Side-chain swaps in a nanobody against an ArsR-type protein

The target is an HTH arsR-type domain-containing protein, from a family of helix-turn-helix transcriptional regulators. The site is a largely helical surface of mixed hydrophobic and polar character.

Target sequence: MNDDAVFRALADASRRLLLDRLHQHNGQTLVQLCDGLDMTRQAVAKHLAQLEQANLISTQRQGREKRHFLNPVPINEIAERWIGKFERPRLTALSDLKQELERPEGDATR

Starting nanobody: QWQLVESGGGLVQAGGSLRLSCTASGRTFSDILAGWYRQTAGNEREWVAFIILGTPILYADSVKGRFTISRDNAKNTVYLQMNSLKPEDTAVYYCARLGVDPSTGEAYDYWGQGTPVTVSS

Structure prediction before any mutation:
Amino acid sequence: MNDDAVFRALADASRRLLLDRLHQHNGQTLVQLCDGLDMTRQAVAKHLAQLEQANLISTQRQGREKRHFLNPVPINEIAERWIGKFERPRLTALSDLKQELERPEGDATR
Amino acid sequence: QWQLVESGGGLVQAGGSLRLSCTASGRTFSDILAGWYRQTAGNEREWVAFIILGTPILYADSVKGRFTISRDNAKNTVYLQMNSLKPEDTAVYYCARLGVDPSTGEAYDYWGQGTPVTVSS
């Protein structure tokens, strides 16, 4: 799948706010993330589920509570491709070759 | 439909400072990534600084410690504070942003028209 799911998850200002909160203080529960927001816990939980579906957060259960952690990988991948538009063609070609060499076996587009 | 208005460029002496601004006009801004790149006379384009959401993530080695990228969401503006300017910083500076349309979820990148900066020795 391409970047569409990540972009759709990031299109909402509340979801971006939640990611910023997790960036500042990782490992928060739903209750902690709701603190100071003009939103219901149900609405925040829905946003967190959408972020998790897009792989923008991960969760870890601690007893009966779920803690949420920022996963920066999808954003970093988008940023790297976007930054690559500005690199010299020669440097970009070397980067593309390195990426192909690191690709897992079984690319079966034939 | 979306326009970026860049400002703050001009002529400055070496060692001086400028602050570039990149303001989106029109609808409320929903960008994810923003950055500045520059094109020097006769040279290829060079990436300068990136910011994700509200956090600077990268600076070119040539500008580390001298340039600072920041964002003011209330004004829909991304800034590049350029201190200790050198003649080598002479370039046309472009604001580039990667945003998402909140009504459709579609992503697009968009670019300013460029603001010239000349640093005299």
């Amino acid at each position: 799948m391409n970047d569409d799911a990540v972009f759709r998850a990031l299109a909402d200002a509340s979801r971006r706010l939640l990611l910023d909160r997790l960036h500042q203080h990782n490992g928060q529960t739903l209750v902690q993330l709701c603190d100071g927001l003009d939103m219901t816990r149900q609405a925040v939980a829905k946003h967190l589920a959408q972020l998790e579906q897009a792989n923008l957060i991960s969760t870890q259960r601690q007893g009966r509570e779920k803690r949420h952690f920022l996963n920066p990988v999808p954003i970093n991948e988008i940023a790297e491709r976007w930054i690559g538009k500005f690199e010299r063609p020669r440097l970009t070609a070397l980067s593309d070759l390195k990426q192909e060499l690191e690709r897992p076996e079984g690319d079966a587009t034939r | 439909q979306w326009q970026l208005v860049e400002s703050g460029g001009g002529l400055v002496q070496a060692g001086g400072s400028l602050r570039l601004s990149c303001t989106a006009s029109g609808r409320t801004f929903s960008d994810i990534l923003a950055g500045w790149y520059r094109q020097t006379a006769g040279n290829e384009r060079e990436w300068v600084a990136f910011i994700i959401l509200g956090t600077p993530i990268l600076y070119a080695d040539s500008v580390k410690g001298r340039f600072t990228i920041s964002r003011d969401n209330a004004k829909n503006t991304v800034y590049l504070q350029m201190n200790s300017l050198k003649p080598e910083d002479t370039a046309v500076y472009y604001c580039a942003r990667l945003g998402v349309d909140p009504s459709t979820g579609e992503a697009y990148d968009y670019w300013g028209q460029g603001t010239p900066v000349t640093v005299s020795s």

Every structure and every verdict on binding comes from computation rather than measurement. Numbering runs sequentially along each chain, not by an antibody scheme. Swapped residues always belong to the binder, and the partners they touch to the target. Each design is made from the current lead, initially the starting nanobody.

The first design swaps glycine 54 to serine, at a CDR2 position without steady target contact. It is predicted to be the stronger binder and becomes the current lead. Ser54 hydrogen-bonds to target Asp20, probably because its hydroxyl offers the carboxylate a donor that glycine lacks.

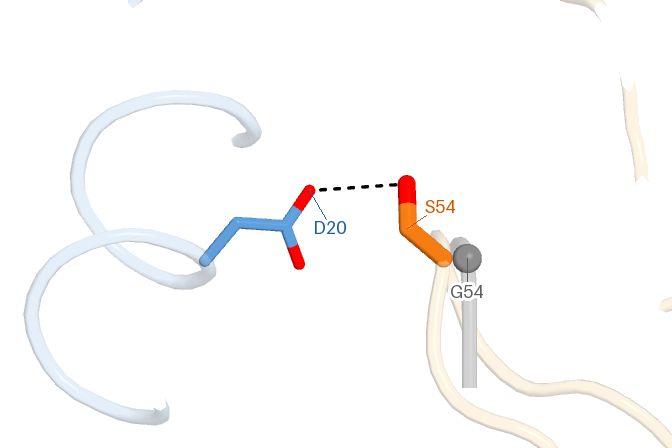
Glycine 54 to serine beside target Asp20, with the old side chain gray, the new one orange and target residues blue. Dashes in these pictures mark polar contacts in a single prediction; the discussion ignores those that don't recur across predictions.

The next design swaps aspartate 31 to glutamine, phenylalanine 50 to tryptophan, threonine 55 to serine and arginine 97 to methionine. Phe50 lies against Trp82 and Ile83, and Thr55 against His23, while Asp31 grazes Arg16 and Arg97 grazes Trp82. Calculations indicate that the set disfavors complex formation. No reliable pose emerges, leaving the cause open.

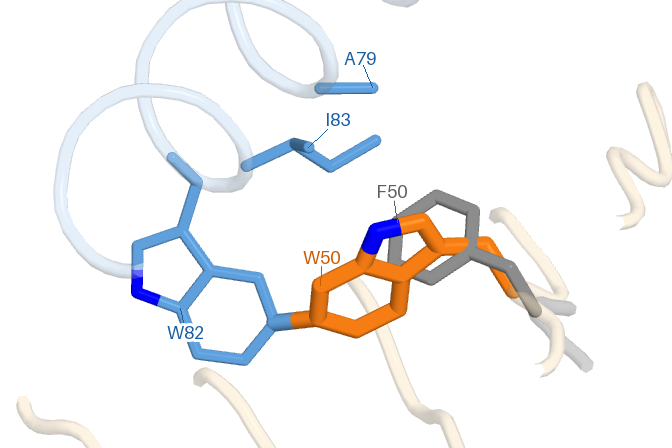
Phenylalanine 50 to tryptophan, with target Ala79, Trp82 and Ile83.

Another design swaps phenylalanine 29 to leucine, leucine 33 to methionine, alanine 34 to serine and serine 54 to glycine. Phe29 has no steady partner, Leu33 touches Ile78, Ala79 and Trp82, Ala34 brushes Trp82, and Ser54 bonds to Asp20. The complex is expected to be about as strong, so the lead stays. Met33 keeps the same partners. The Asp20 bond disappears, perhaps offset by new contacts such as those between binder Tyr37 and target Ile83.

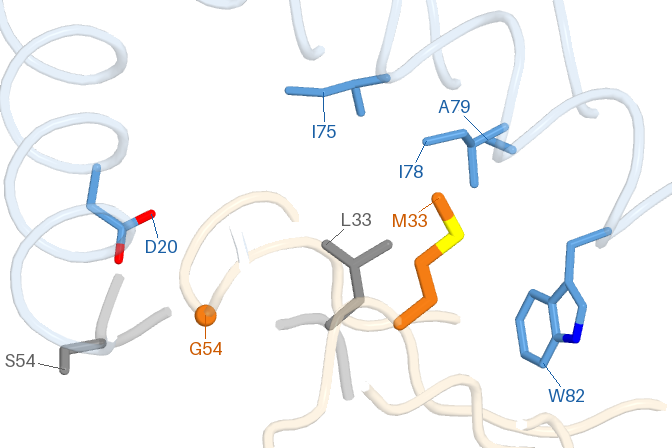
Leucine 33 to methionine and serine 54 to glycine, with target Asp20, Ile78, Ala79 and Trp82.

Glutamate 106 to arginine reverses a CDR3 charge that has no steady partner. Predicted affinity stays near baseline, and the swap is not kept. Arg106 likewise finds no partner, although binder Asp109 loses a hydrogen bond to Trp82.

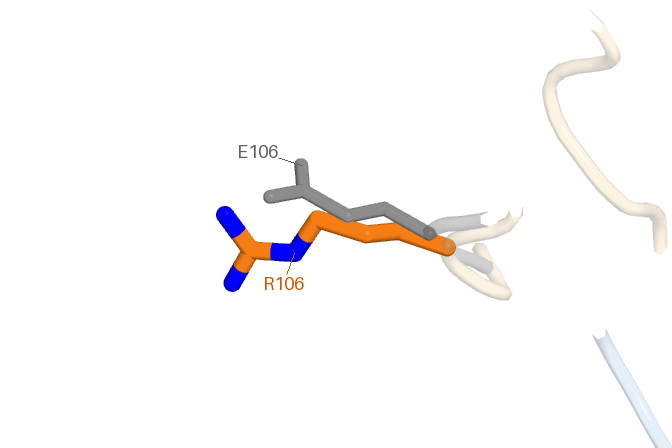
Glutamate 106 to arginine, with no target residue near enough to draw.

Leucine 33 to methionine is then joined by threonine 55 to leucine, glycine 105 to tryptophan and aspartate 109 to glutamate. Leu33 and Thr55 touch the Trp82 patch and His23 respectively, Gly105 skims Phe7 and Arg8, and Asp109 bonds to Trp82 and forms a salt bridge with Lys85. The modelled association seems to deteriorate. Without a dependable pose, no single swap can be blamed.

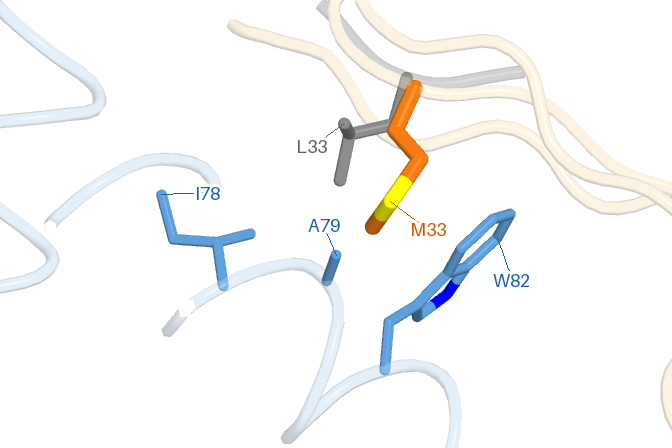
Leucine 33 to methionine, with target Ile78, Ala79 and Trp82.

The following design swaps serine 30 to aspartate, leucine 33 to phenylalanine, valine 100 to leucine and alanine 107 to glutamate. Ser30 bonds to Arg16, Leu33 meets the Trp82 patch, Val100 touches Phe7 and Ala11, and Ala107 touches Phe7. Predicted binding is impaired. The pose is uncertain, though added bulk or charge may suit these nonpolar contacts poorly.

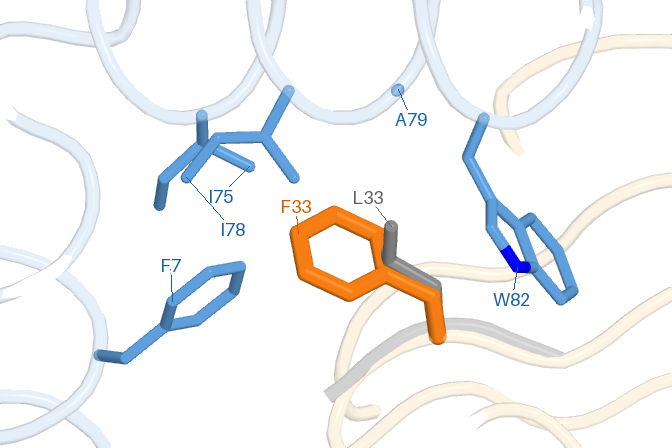
Leucine 33 to phenylalanine, overlaid on the earlier pose, with target Phe7, Ile78, Ala79 and Trp82.

Alanine 34 to serine and proline 56 to methionine replace one residue that brushes Trp82 and one without steady contact. This design is predicted to be a far stronger binder and becomes the current lead. The pose shifts: Met56 reaches His23, Ile75 and Leu101, binder Tyr37 bonds to the Trp82 backbone, and Ser34 has no steady partner. A flexible nonpolar side chain covering additional surface is a plausible explanation, although neither swap is tested alone.

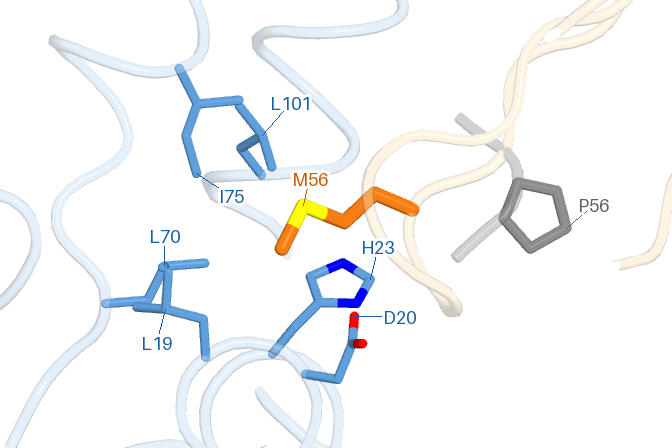
Proline 56 to methionine, with the old binder overlaid on the new pose, beside target His23, Leu70, Ile75 and Leu101.

Next come serine 30 to alanine, leucine 33 to methionine, leucine 58 to arginine and glutamate 106 to arginine. In this pose Ser30 bonds to Arg16 and the Ala11 backbone, Leu33 touches Trp82, Leu58 touches Asp96 and Leu97, and Glu106 is free. Calculations indicate that the set favors complex formation, and all four swaps pass into the current lead. The pose shifts again. Ala30 rests on Ala11, Met33 spans Ile78, Ala79 and Trp82, Arg58 hydrogen-bonds to Asn76, and Arg106 stays free. Binder Met56 trades Leu101 for Leu70. The gain may reflect the new bond or the overall reseating.

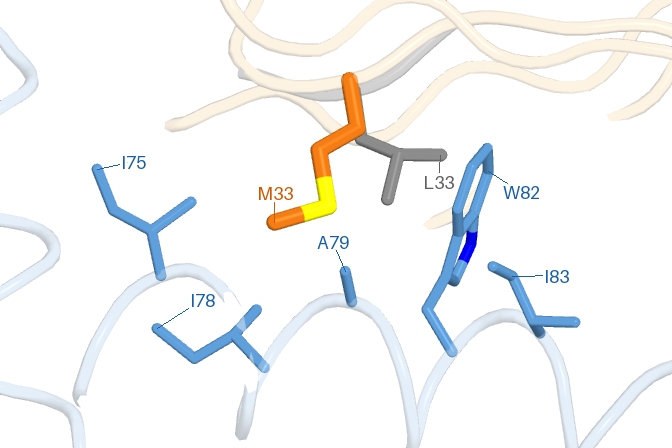
Leucine 33 to methionine, with target Ile75, Ile78, Ala79, Trp82 and Ile83.

Another design swaps isoleucine 57 to threonine, serine 103 to glutamate, arginine 106 to glutamate and aspartate 109 to glycine. Only Asp109 has a steady partner, Lys85. Relative to the current lead, the set lowers predicted affinity. None of the new residues holds a target contact, making the lost salt bridge a likely contributor.

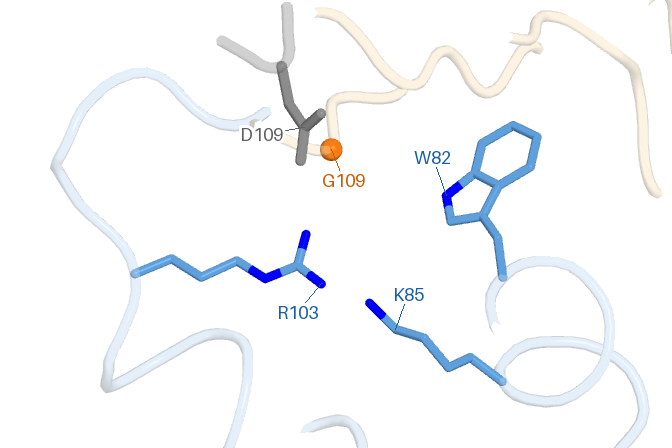
Aspartate 109 to glycine, with target Trp82, Lys85 and Arg103.

Arginine 106 to glutamate and aspartate 109 to glycine recur with methionine 33 to isoleucine and glycine 99 to valine. Of the old residues, Met33 covers the Trp82 patch and Asp109 pairs with Lys85. The computed association seems to weaken. Ile33 misses Ile78, Val99 is free, Glu106 touches target Pro104, and Gly109 only grazes Trp82. The missing salt bridge is again a suspect, alongside reduced packing.

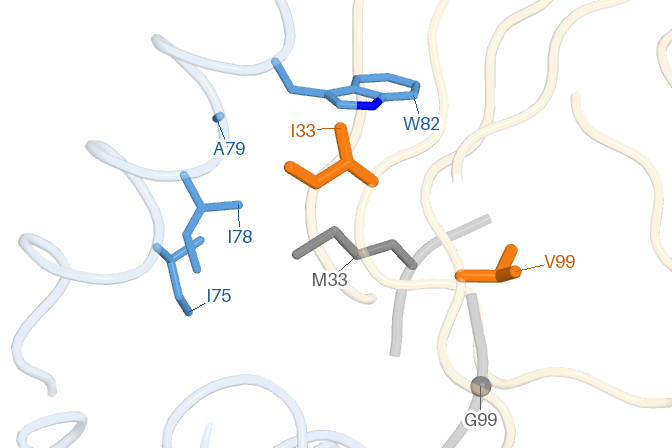
Methionine 33 to isoleucine and glycine 99 to valine, with target Ile78, Ala79 and Trp82.

Threonine 55 to glutamine is paired with valine 100 to lysine. Thr55 now hydrogen-bonds to Asp20 and His23 and touches Gln24, while Val100 lies against Phe7 and Ala11. Predicted binding is greatly impaired, and no trustworthy pose results. Glutamine may be too long for the polar network, or lysine may bring charge onto a nonpolar surface.

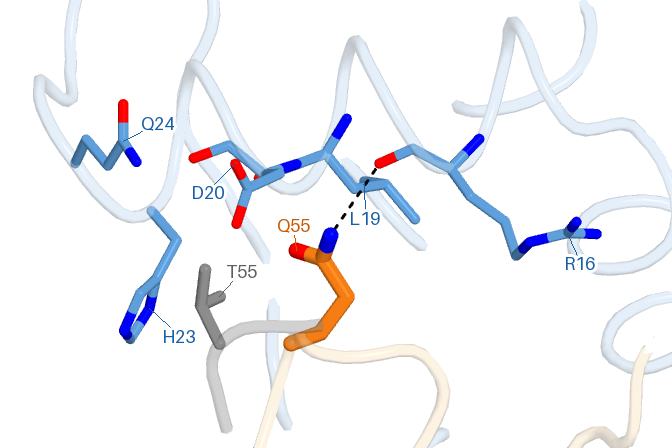
Threonine 55 to glutamine, with target Asp20, His23 and Gln24.

Leucine 53 to asparagine comes with threonine 104 to glutamine. Leu53 nestles against Arg16 and Leu19, whereas Thr104 has no steady contact. The design is predicted to be a much weaker binder. Gln104 stays free, and Asn53 bonds to Asp20 and the Arg16 backbone, but it leaves Leu19, and the backbones of binder Ser54 and Thr55 release Asp20. The new hydrogen bonds apparently cannot repay those losses.

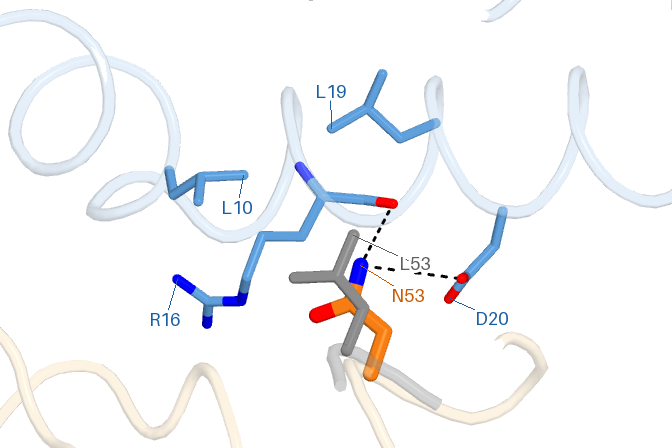
Leucine 53 to asparagine, with target Arg16, Leu19 and Asp20.

Serine 54 to threonine adds a methyl group to a residue that bonds to Asp20 through both backbone and side chain. Calculations indicate that this disfavors complex formation. The bonds persist, so the contacts do not explain the result.

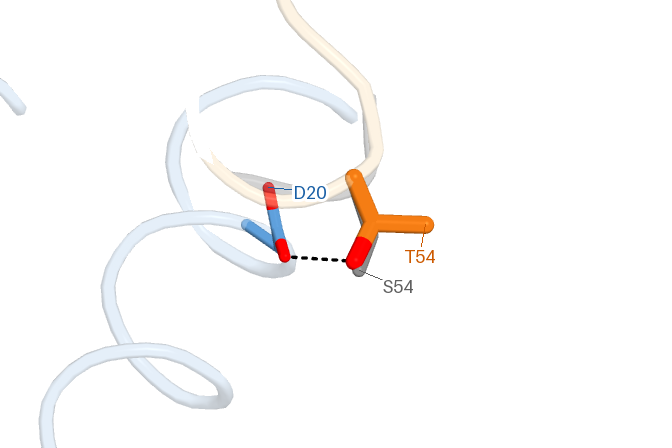
Serine 54 to threonine, with target Asp20.

Threonine 55 to histidine alters the neighboring residue, which engages Asp20, His23 and Gln24. The swap is expected to weaken the complex greatly. His55 still bonds to Asp20 but loses the His23 bond and the Gln24 contact, and the backbone bonds from binder positions 54 and 55 to Asp20 vanish. The ring probably keeps the loop from seating closely.

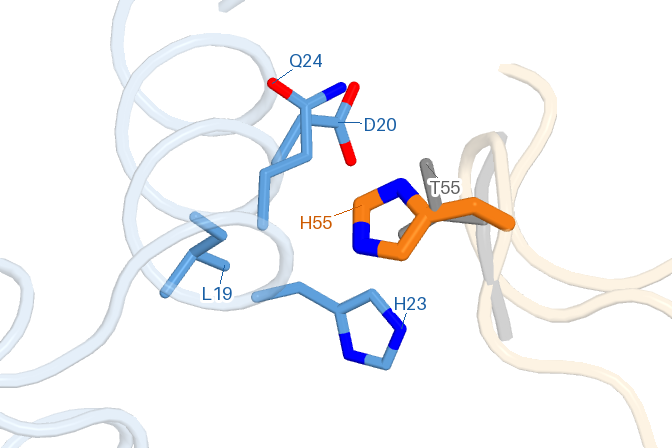
Threonine 55 to histidine, with target Asp20, His23 and Gln24.

Methionine 33 to glutamate and leucine 53 to aspartate change the residues facing the Trp82 patch and the Arg16 and Leu19 pair. Against the current lead, predicted affinity falls sharply. No reliable pose is found, but burying carboxylates in place of nonpolar side chains is probably costly, even near an arginine.

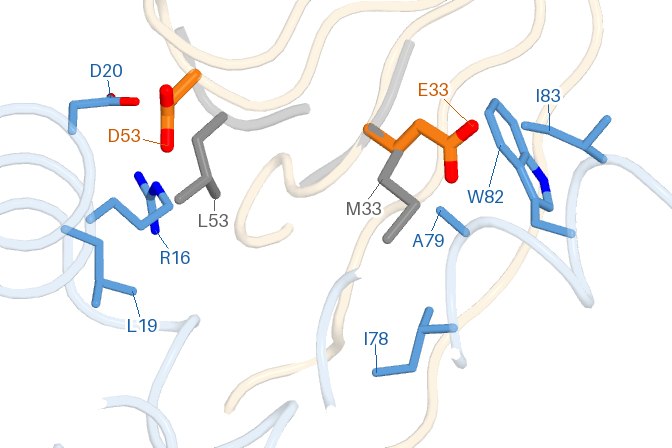
Methionine 33 to glutamate and leucine 53 to aspartate, overlaid on the earlier pose, with target Arg16, Leu19, Asp20 and Trp82.

A further design swaps alanine 30 to serine, serine 54 to glycine, methionine 56 to proline and glycine 99 to valine. Ala30 touches Ala11, Ser54 bonds to Asp20, Met56 covers His23, Leu70 and Ile75, and Gly99 is free. The modelled association seems to deteriorate severely. In a shifted pose, Ser30 bonds to Arg16, Val99 is free, and Gly54 and Pro56 contact only His23. Losing both polar and nonpolar anchors in CDR2 is the likely cause.

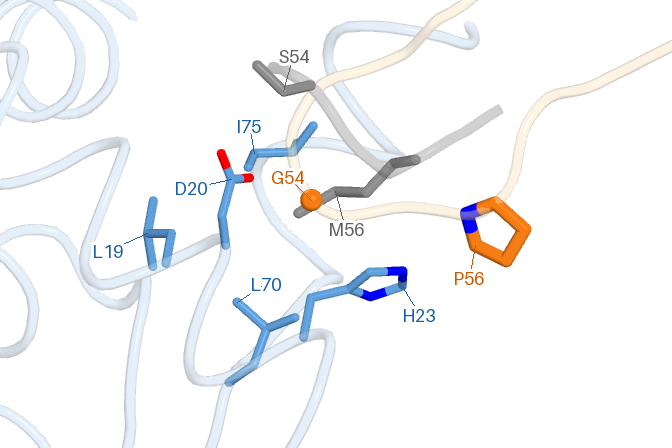
Methionine 56 to proline and serine 54 to glycine, with target Asp20, His23, Leu70 and Ile75.

Glycine 35 to tryptophan and leucine 98 to tryptophan both lie near Trp82, which Gly35 grazes and Leu98 rests against. Predicted binding is greatly impaired. Both new rings touch Trp82, and Trp98 also reaches Phe7 and Ile78, but the pose moves and binder Met33 and Ala96 lose Trp82. The extra bulk seems to displace existing packing.

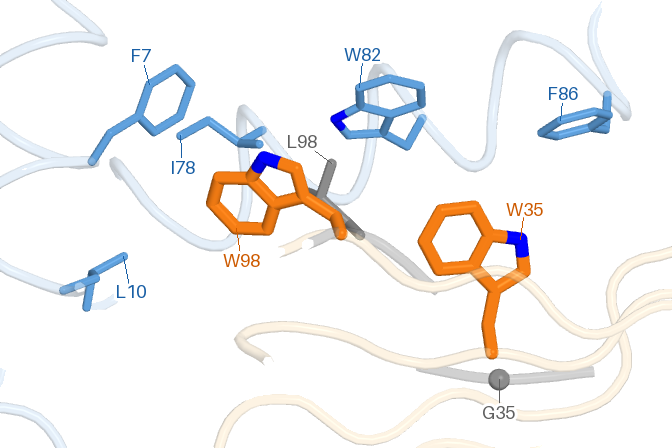
Leucine 98 to tryptophan and glycine 35 to tryptophan, with target Phe7, Ile78, Trp82 and Phe86.

Methionine 33 to leucine restores the starting residue at a position touching Ile78, Ala79 and Trp82. The design is predicted to bind about equally well, and the lead stays. Leu33 keeps Ala79 and Trp82, suggesting that reaching Ile78 matters little.

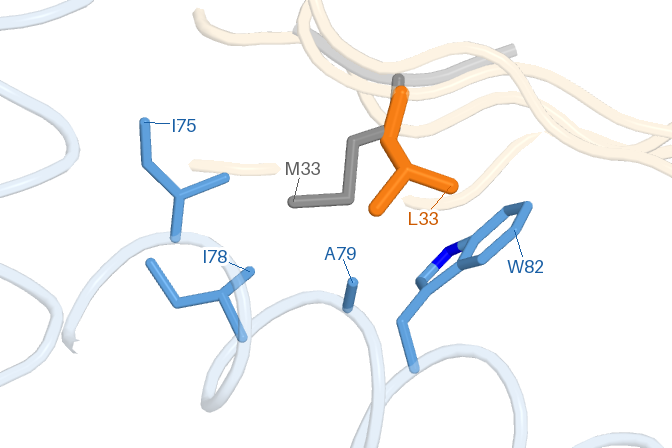
Methionine 33 to leucine, with target Ile78, Ala79 and Trp82.

The best design overall carries Ala30, Met33, Ser34, Ser54, Met56, Arg58 and Arg106. It has a confidently modelled interface and is predicted to bind far better than the starting nanobody.

Final sequence: QWQLVESGGGLVQAGGSLRLSCTASGRTFADIMSGWYRQTAGNEREWVAFIILSTMIRYADSVKGRFTISRDNAKNTVYLQMNSLKPEDTAVYYCARLGVDPSTGRAYDYWGQGTPVTVSS

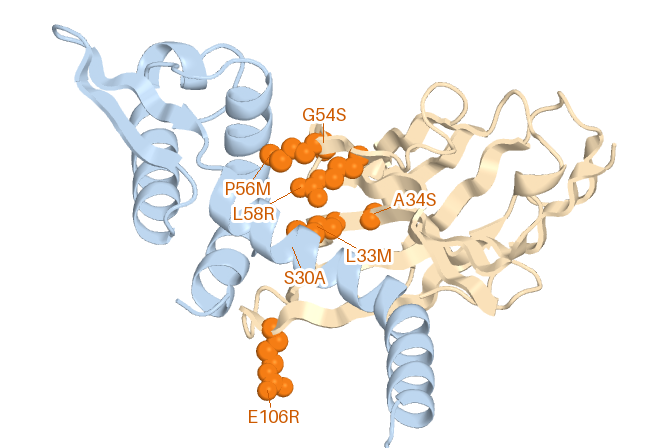
The whole final complex, with the target pale blue, the binder pale orange and side chains that differ from the start as orange spheres.

Against this target, the predictions favor a closely seated CDR2. Small hydroxyl residues, serine at binder position 54 and threonine at 55, engage target Asp20 and His23. Nonpolar residues flank them, with Leu53 on Arg16 and Leu19, and Met56 on His23, Leu70 and Ile75, while Arg58 bonds to Asn76. Elsewhere the predictions favor methionine or leucine at 33 and modest aliphatic residues at 96 and 98 against Trp82, small nonpolar residues at 100 and 107 against Phe7, and aspartate at 109 opposite Lys85. The binder's aromatic residues at 37, 47, 50 and 111 cover Ile83 and Phe86. The predictions disfavor threonine at 54 and histidine at 55 and, on the less direct evidence of combined swaps, polar or charged replacements at 33, 53 and 100, loss of the salt bridge, and large rings crowded around target Trp82.